Reshaping a nanobody against a molybdenum cofactor guanylyltransferase

An aspartate on one of the target's helices distinguishes this site, accepting hydrogen bonds from two different loops of the starting nanobody. The target is a probable molybdenum cofactor guanylyltransferase from Planctomycetota. All structures and binding changes described here are computed predictions, not measurements.

Target sequence: MAPPRSLALRVGAVVLCGGRSSRMGTSKALLPVGREVMLQRVCRVLAPLVHTITVVAAEGQELPDLSNEWLSTTTSRPLSCMSREMLAGDEPFIRVVRDPVECRGPLAGLAVGLADLLGEVDCVYVSACDTPLLRPEFVAAMIDSLEGAEIAVPFDGQFHHPLAAVYRISVLPRIEELLAADRLRPVYLFEKCRTREIPVADLRRVDASLDSLCNANTPEEYASVLARLVGEETP

Starting nanobody: QVQLQESGGGLVEAGGSLRLSCLGSGLDFSFYVMGWFRQAPGKEREFVASITGFLRITNYADSVKGRFTISRDNAKNTVYLQMSSLKPEDTAVYYCAGRRYSGEEVWGQGTQVTVSS

The two are predicted to dock like this:
């Protein structure tokens, strides 16, 4: 393999949105967070860091406006030249795919998202839709952490955070093998691939409070997130 | 808008040292993977070194490992290449480059390094 002639690496994002959240009583994707909804906030934070975004949703799931028009009116951070060209064209920067097989866990959703991006990106940052405090610095640090591995995943000594992790497109066949064998837990993928476990302590260098790992899974967690955002947005 | 400007090139004797600098304007350096490439006359451009934005993970071409060190100062939007134990085969135009995580690349105009025997 010849030495690289450029620093090129195409990074996409996959946002897994189709899970059930009976604890909240409503779809998390549509919960208000300031002037937007939860899914919109996650996508807005990711947009300047990636080539494209694929949202994986359940069949029939109601989704907010994710159009190029919406994105162009809400982003305050500079987008890459390529992202701006996509926003000016007819191709959607944020694409939606529907997972026809519900309730098979995050590996199934990930497989759907990776398949949509095959041939377009080298790797993806995978996010849940319920991390409204996601920081761009955290995402960039996770991408940096991939290096020569197939997966970079945060690890706190006990639990992995597979929906705050980076996956090379090339892991898709391994995911398909696991799904065929009814092995649905992400840890099975980490064992089959070259996986870098990134200590969360290292990630505090760019995200001291680990805000990016805060899920809004319960009404109490959601209320706490809203209280923090009001305090940060109100002088 | 986004611009990279190299400096620090020049003529140096074999075995000597030189420090290249690359100043960025119109960008937040922390969101870029930065690197150095070089092109000798009649040769294809080749990778020299890279350093990531936040965790500062470095990578080097085999031909320069142990002799060159890449570093960055994000507050100053500057990346450096400290070159030691220079050889005549290190003679080239050295280019600073950056890649935003979304894939956008930016290149400097290059600075000449000439190593005399």

Numbering is sequential along each chain and follows no antibody scheme. The aspartate is target D144, and its partners are binder T52 in CDR2 and Y101 in CDR3. Beside it lie the target's small, nonpolar A140 and A141, while the target's N-terminal loop, around L7, meets CDR3 and the framework.

The first round combines L55→M and I57→R in CDR2 with G98→L in CDR3. L55 rests on target A141, while I57 only grazes the D144 region and G98 only grazes L7. Should these substitutions be made, recognition of the target is predicted to deteriorate. No reliable complex emerges, so the loss cannot be traced to a contact.

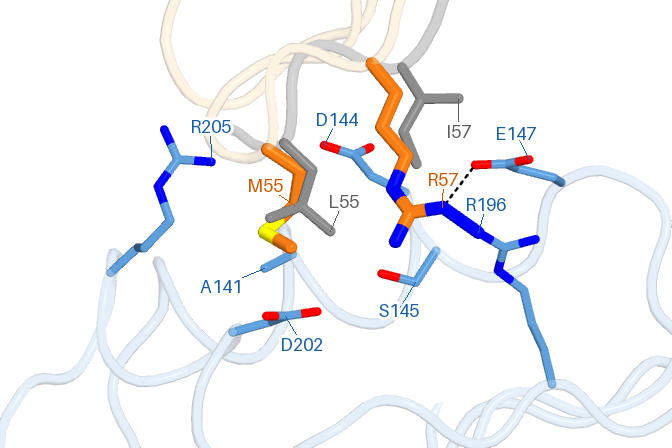
L55→M and I57→R near target A141, D144 and E147, with old side chains gray, new ones orange and target residues blue. Here and below, any dashes link polar atoms that lie close in one sampled model; the description keeps to bonds found in a majority of the models.

The second round applies F31→L in CDR1 and R100→S and E104→Q in CDR3. F31 lies against target L49, R77 and P136, R100 hydrogen-bonds to the backbone of P48 and P78, and E104 brushes S80 and C81. The sequence containing these changes is predicted to bind far more loosely than the start. Its placement is uncertain, though shortening two well-engaged side chains plausibly contributes.

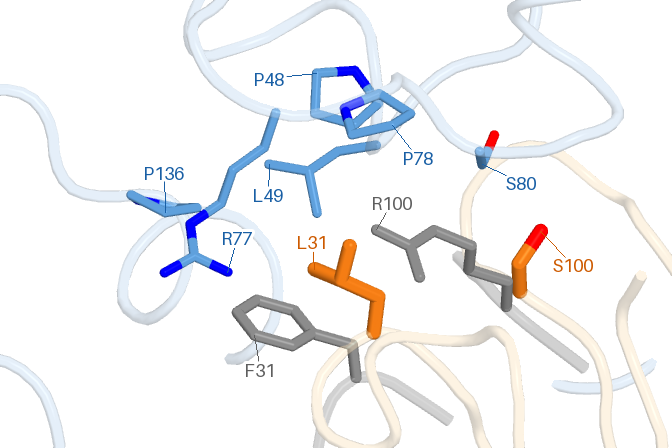
F31→L and R100→S with target P48, L49, R77, P78 and P136.

In the third round, F54→R and L55→E put charges into CDR2, alongside R100→G. F54 originally covers target E137, A140 and V206, next to L55 on A141. Predicted affinity after these substitutions is greatly reduced. No dependable structure results, but two charges may suit this largely nonpolar patch poorly.

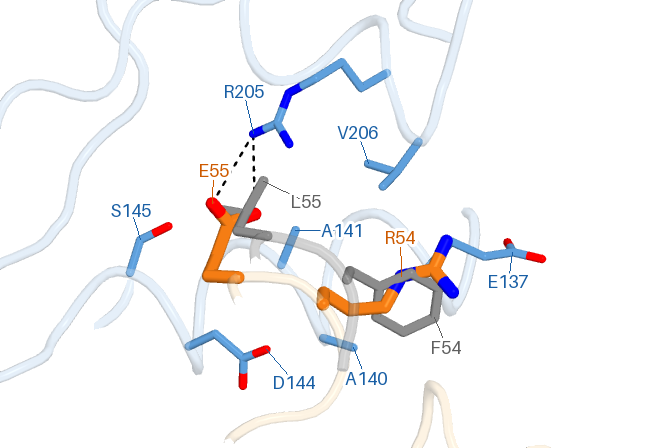
F54→R and L55→E with target E137, A140, A141 and V206.

The fourth round alters T52, which bonds to target D144, and the peripheral I57. It is through T52→R and I57→N that the binder is modified, and its computed affinity falls sharply. Arginine might pair with aspartate in principle, but it may be too long for the space threonine occupies. Without a credible complex, that remains conjecture.

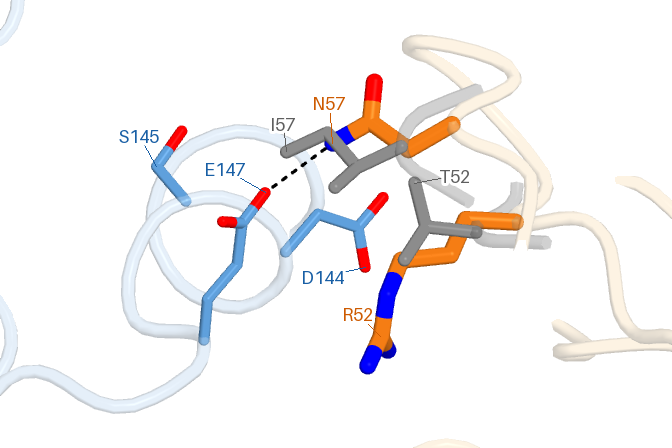
T52→R and I57→N with target D144, S145 and E147.

The fifth round pairs G53→L, at a CDR2 glycine skimming target D144, with R100→F, at the arginine reaching P48, P78 and S80. Under these substitutions, modelled binding is far worse, and the starting sequence remains the best design so far. The nanobody cannot be placed with confidence, leaving open which hydrophobic replacement does the damage.

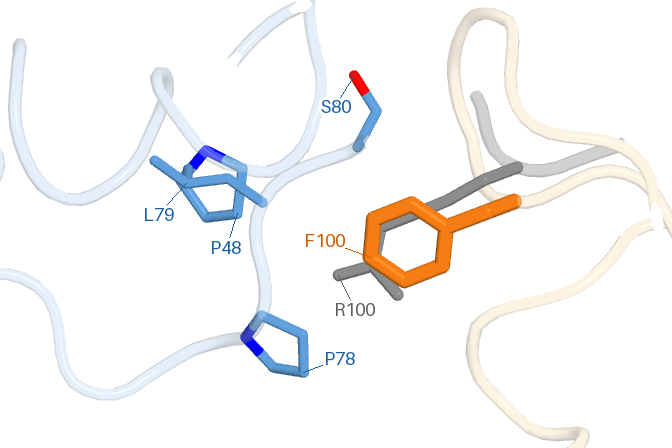
R100→F with target P48, P78, L79 and S80.

The sixth round introduces F54→I, R99→S and R100→G. F54 sits on the A140 patch, R99 runs along target L7, A8 and L9 and bonds to the L7 backbone, and R100 holds the P48 and P78 backbone. Should all three be made, recognition is expected to improve greatly, and they are carried forward. I54 touches A140, A141 and V206 and bonds through its backbone to D144. S99 bonds to target S6, G100 makes little contact, and binder F31 extends onto E137 and A140. Shedding two long arginines may let the loops settle closer, although no substitution is isolated. The hydrogen bonds of R100 are evidently dispensable here.

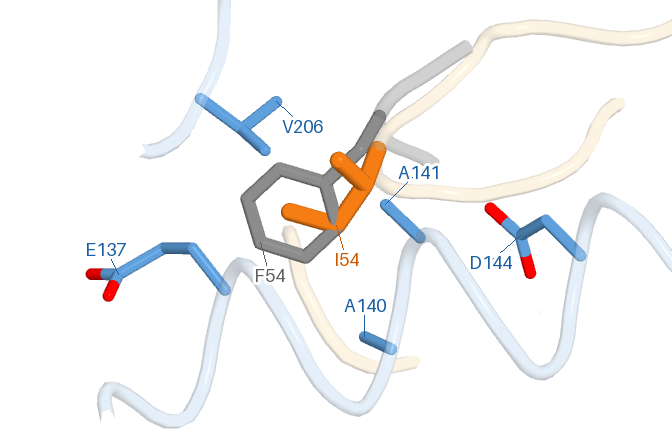
F54→I with target A140, A141, D144 and V206.

The seventh round tries G35→L in CDR1 with L55→D and G98→A. Both glycines scarcely reach target L7, whereas L55 now contacts A141, D144 and S145. The resulting sequence is predicted to bind more loosely than the best design so far. L35 meets L7 and D55 forms a salt bridge with target R205, but binder V33 leaves A8. The new ion pair may not repay the loss of leucine's packing.

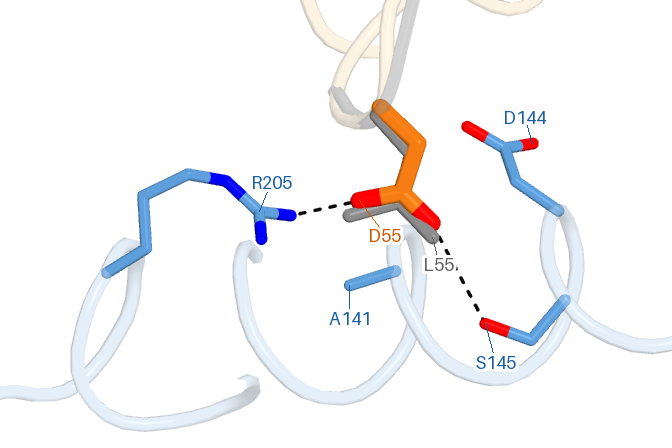
L55→D with target A141, D144, S145 and R205.

The eighth round makes G53→H, beside target D144, and I54→R, on A140, A141 and V206. Predicted affinity afterwards is essentially unchanged, and neither is kept. H53 hydrogen-bonds to D144 and R54 still leans on A140, while binder F31 loses P136, E137 and A140. Gains and losses appear to cancel, and position 54 can accept a charge in this setting.

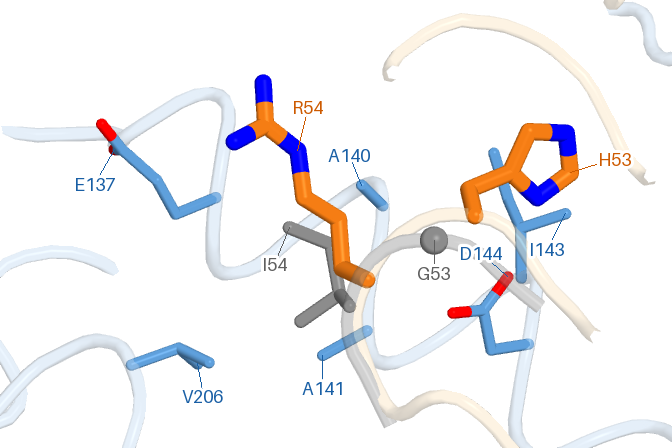
I54→R and G53→H with target E137, A140, D144 and V206.

The ninth round concerns S99, which bonds to target S6 and touches L7. It is through S99→A alone that the binder changes, and its predicted affinity rises, giving a new best design so far. A99 keeps the L7 contact without the hydrogen bond. Framework F37 gains target R5 and S6, and binder G103 pairs backbone to backbone with L9, although binder V33 and F47 withdraw from L7. A small nonpolar side chain probably suits the neighbouring leucine and lets the target's loop lie more favorably.

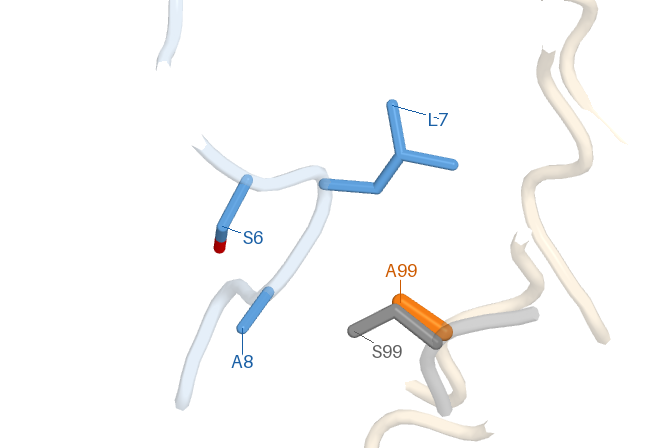
S99→A with target S6, L7 and A8.

The tenth round brings in I57→Y and G103→W. At this stage I57 contacts target D144 and E147, and G103 in CDR3 has its backbone bond to L9. Under this pair, computed binding is far worse. Y57 lies against S145 and E147, and W103 against R10, but the L9 bond disappears, as does a backbone bond between binder S102 and target H51. Tryptophan may push CDR3 out of register, though the tyrosine could share responsibility.

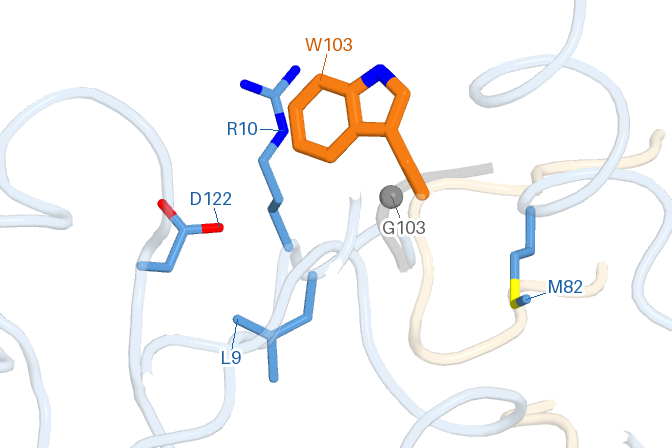
G103→W with target L9, R10, M82 and D122.

The eleventh round tests F31→L by itself, replacing a ring that spans target L49, R77, P136, E137 and A140. Should it be made, recognition is predicted to deteriorate severely. L31 retains only L49, and the bond from binder G103 to L9 is lost too. Hydrophobicity alone seems insufficient, since leucine lacks the breadth to bridge these separate target segments.

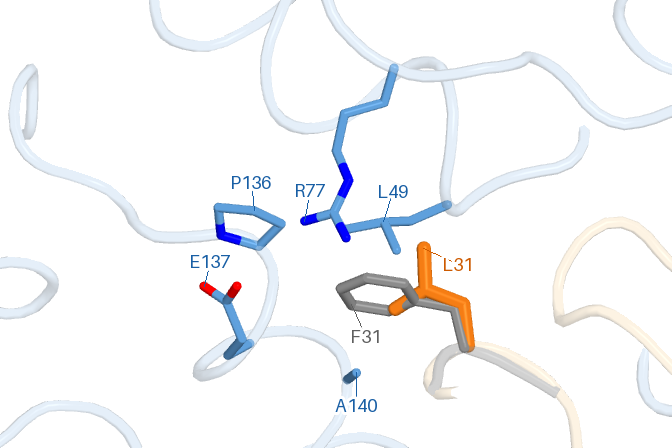
F31→L with target L49, R77, P136, E137 and A140.

The twelfth round combines I54→F with S102→T in CDR3. I54 covers target E137, A140, A141 and V206, and S102 hydrogen-bonds to H51 and S80. The sequence containing both is predicted to bind more tightly and becomes the best design so far. F54 rests on E137, A140 and V206, and T102 on V50 and H51. Binder L55 reaches R205 and N59 bonds to E147, while several polar links vanish, including the bond from T52 to D144. Better packing by threonine's methyl group or the restored ring may outweigh them.

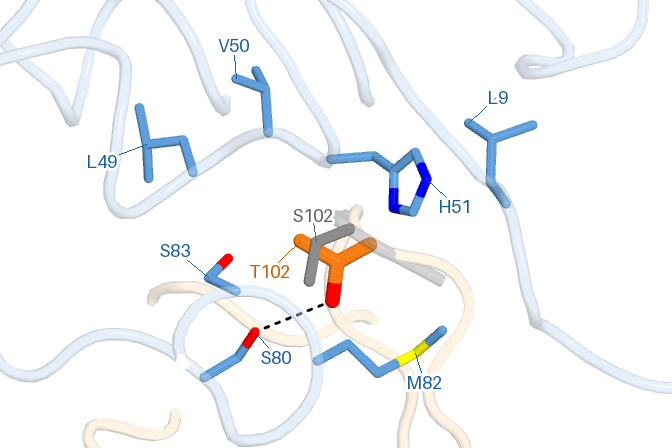
S102→T with target V50, H51 and S80.

The thirteenth round applies F54→I, A99→S and E105→R. F54 occupies the A140 patch, A99 touches target L7, and E105 in CDR3 bonds to S6 and contacts A8. Expected affinity after these substitutions is much reduced. I54 regains its backbone bond to D144 and S99 stays on L7, but R105 makes almost no contact and binder F37 loses R5 and S6. Because I54 and S99 both appear in an earlier improvement, the charge reversal is suspect, although undoing S99→A probably adds to the cost.

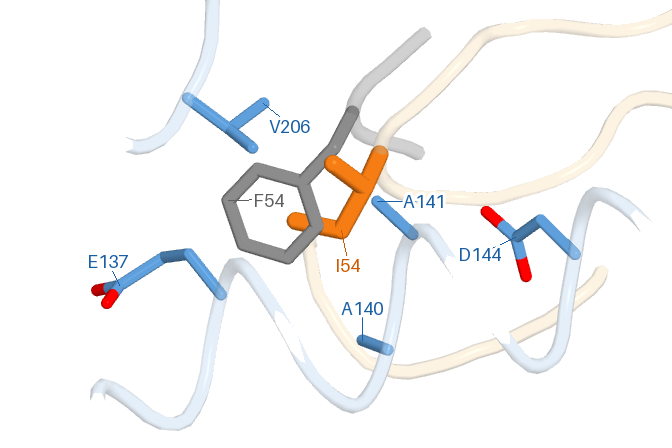
F54→I among target E137, A140, A141, D144 and V206.

The fourteenth round involves L55, on target A141 and R205, and the lightly engaged V33 of CDR1 and I57, both near D144. It is through V33→G, L55→I and I57→V that the binder is modified, and its modelled affinity falls steeply. I55 contacts A141, D144 and S145, V57 touches E147, and binder N59 loses its bond to E147. New contacts also appear elsewhere, so the interface does not readily explain so large a decline. Glycine at position 33 might loosen the nanobody's own structure.

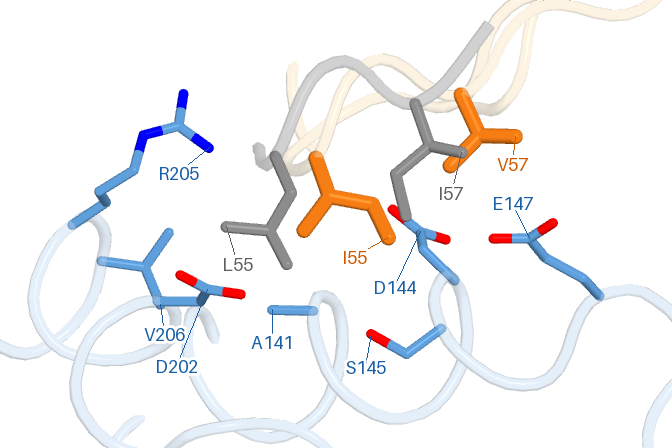
L55→I and I57→V with target A141, D144, S145, E147 and R205.

The best design overall comes from the twelfth round. It differs from the start by R99→A, R100→G and S102→T, and is predicted to bind far better, with a confidently modelled interface.

Final nanobody: QVQLQESGGGLVEAGGSLRLSCLGSGLDFSFYVMGWFRQAPGKEREFVASITGFLRITNYADSVKGRFTISRDNAKNTVYLQMSSLKPEDTAVYYCAGAGYTGEEVWGQGTQVTVSS

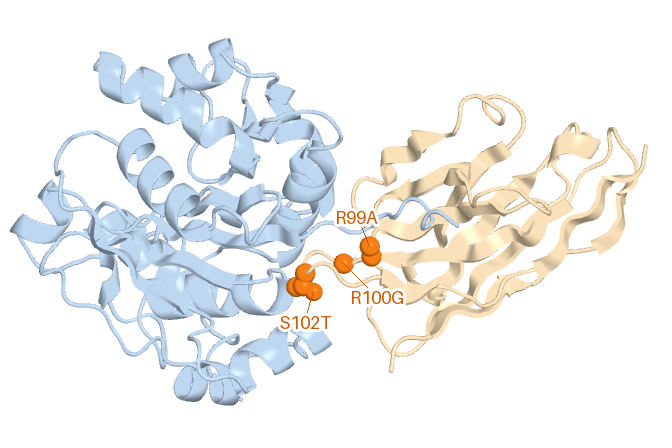
The whole final complex, with the target pale blue, the binder pale orange and the side chains that differ from the start as orange spheres.

For this target, the predictions favor aromatic packing on the helix that carries D144, together with a compact CDR3 along the N-terminal loop. The clearest evidence, from single substitutions, supports phenylalanine over leucine at binder position 31 and alanine over serine at 99. Y101, never varied, bonds to target D144 and the V11 backbone while covering A140 and I143. F54 and L55 supply neighbouring nonpolar contacts, with position 54 tolerating some variety. The favored design also has glycine at 100, threonine at 102 against target V50 and H51, and glycine at 103 pairing with L9, while binder F37 and E105 hold the region around S6.

The predictions argue against shrinking F31 and, less certainly because the changes come in groups, against bulk at 52 or 103, a positive charge at 105, and replacing L55 or I57. They favor close fit over added polar links, since each improvement gives up a hydrogen bond and a new salt bridge does not ensure a gain.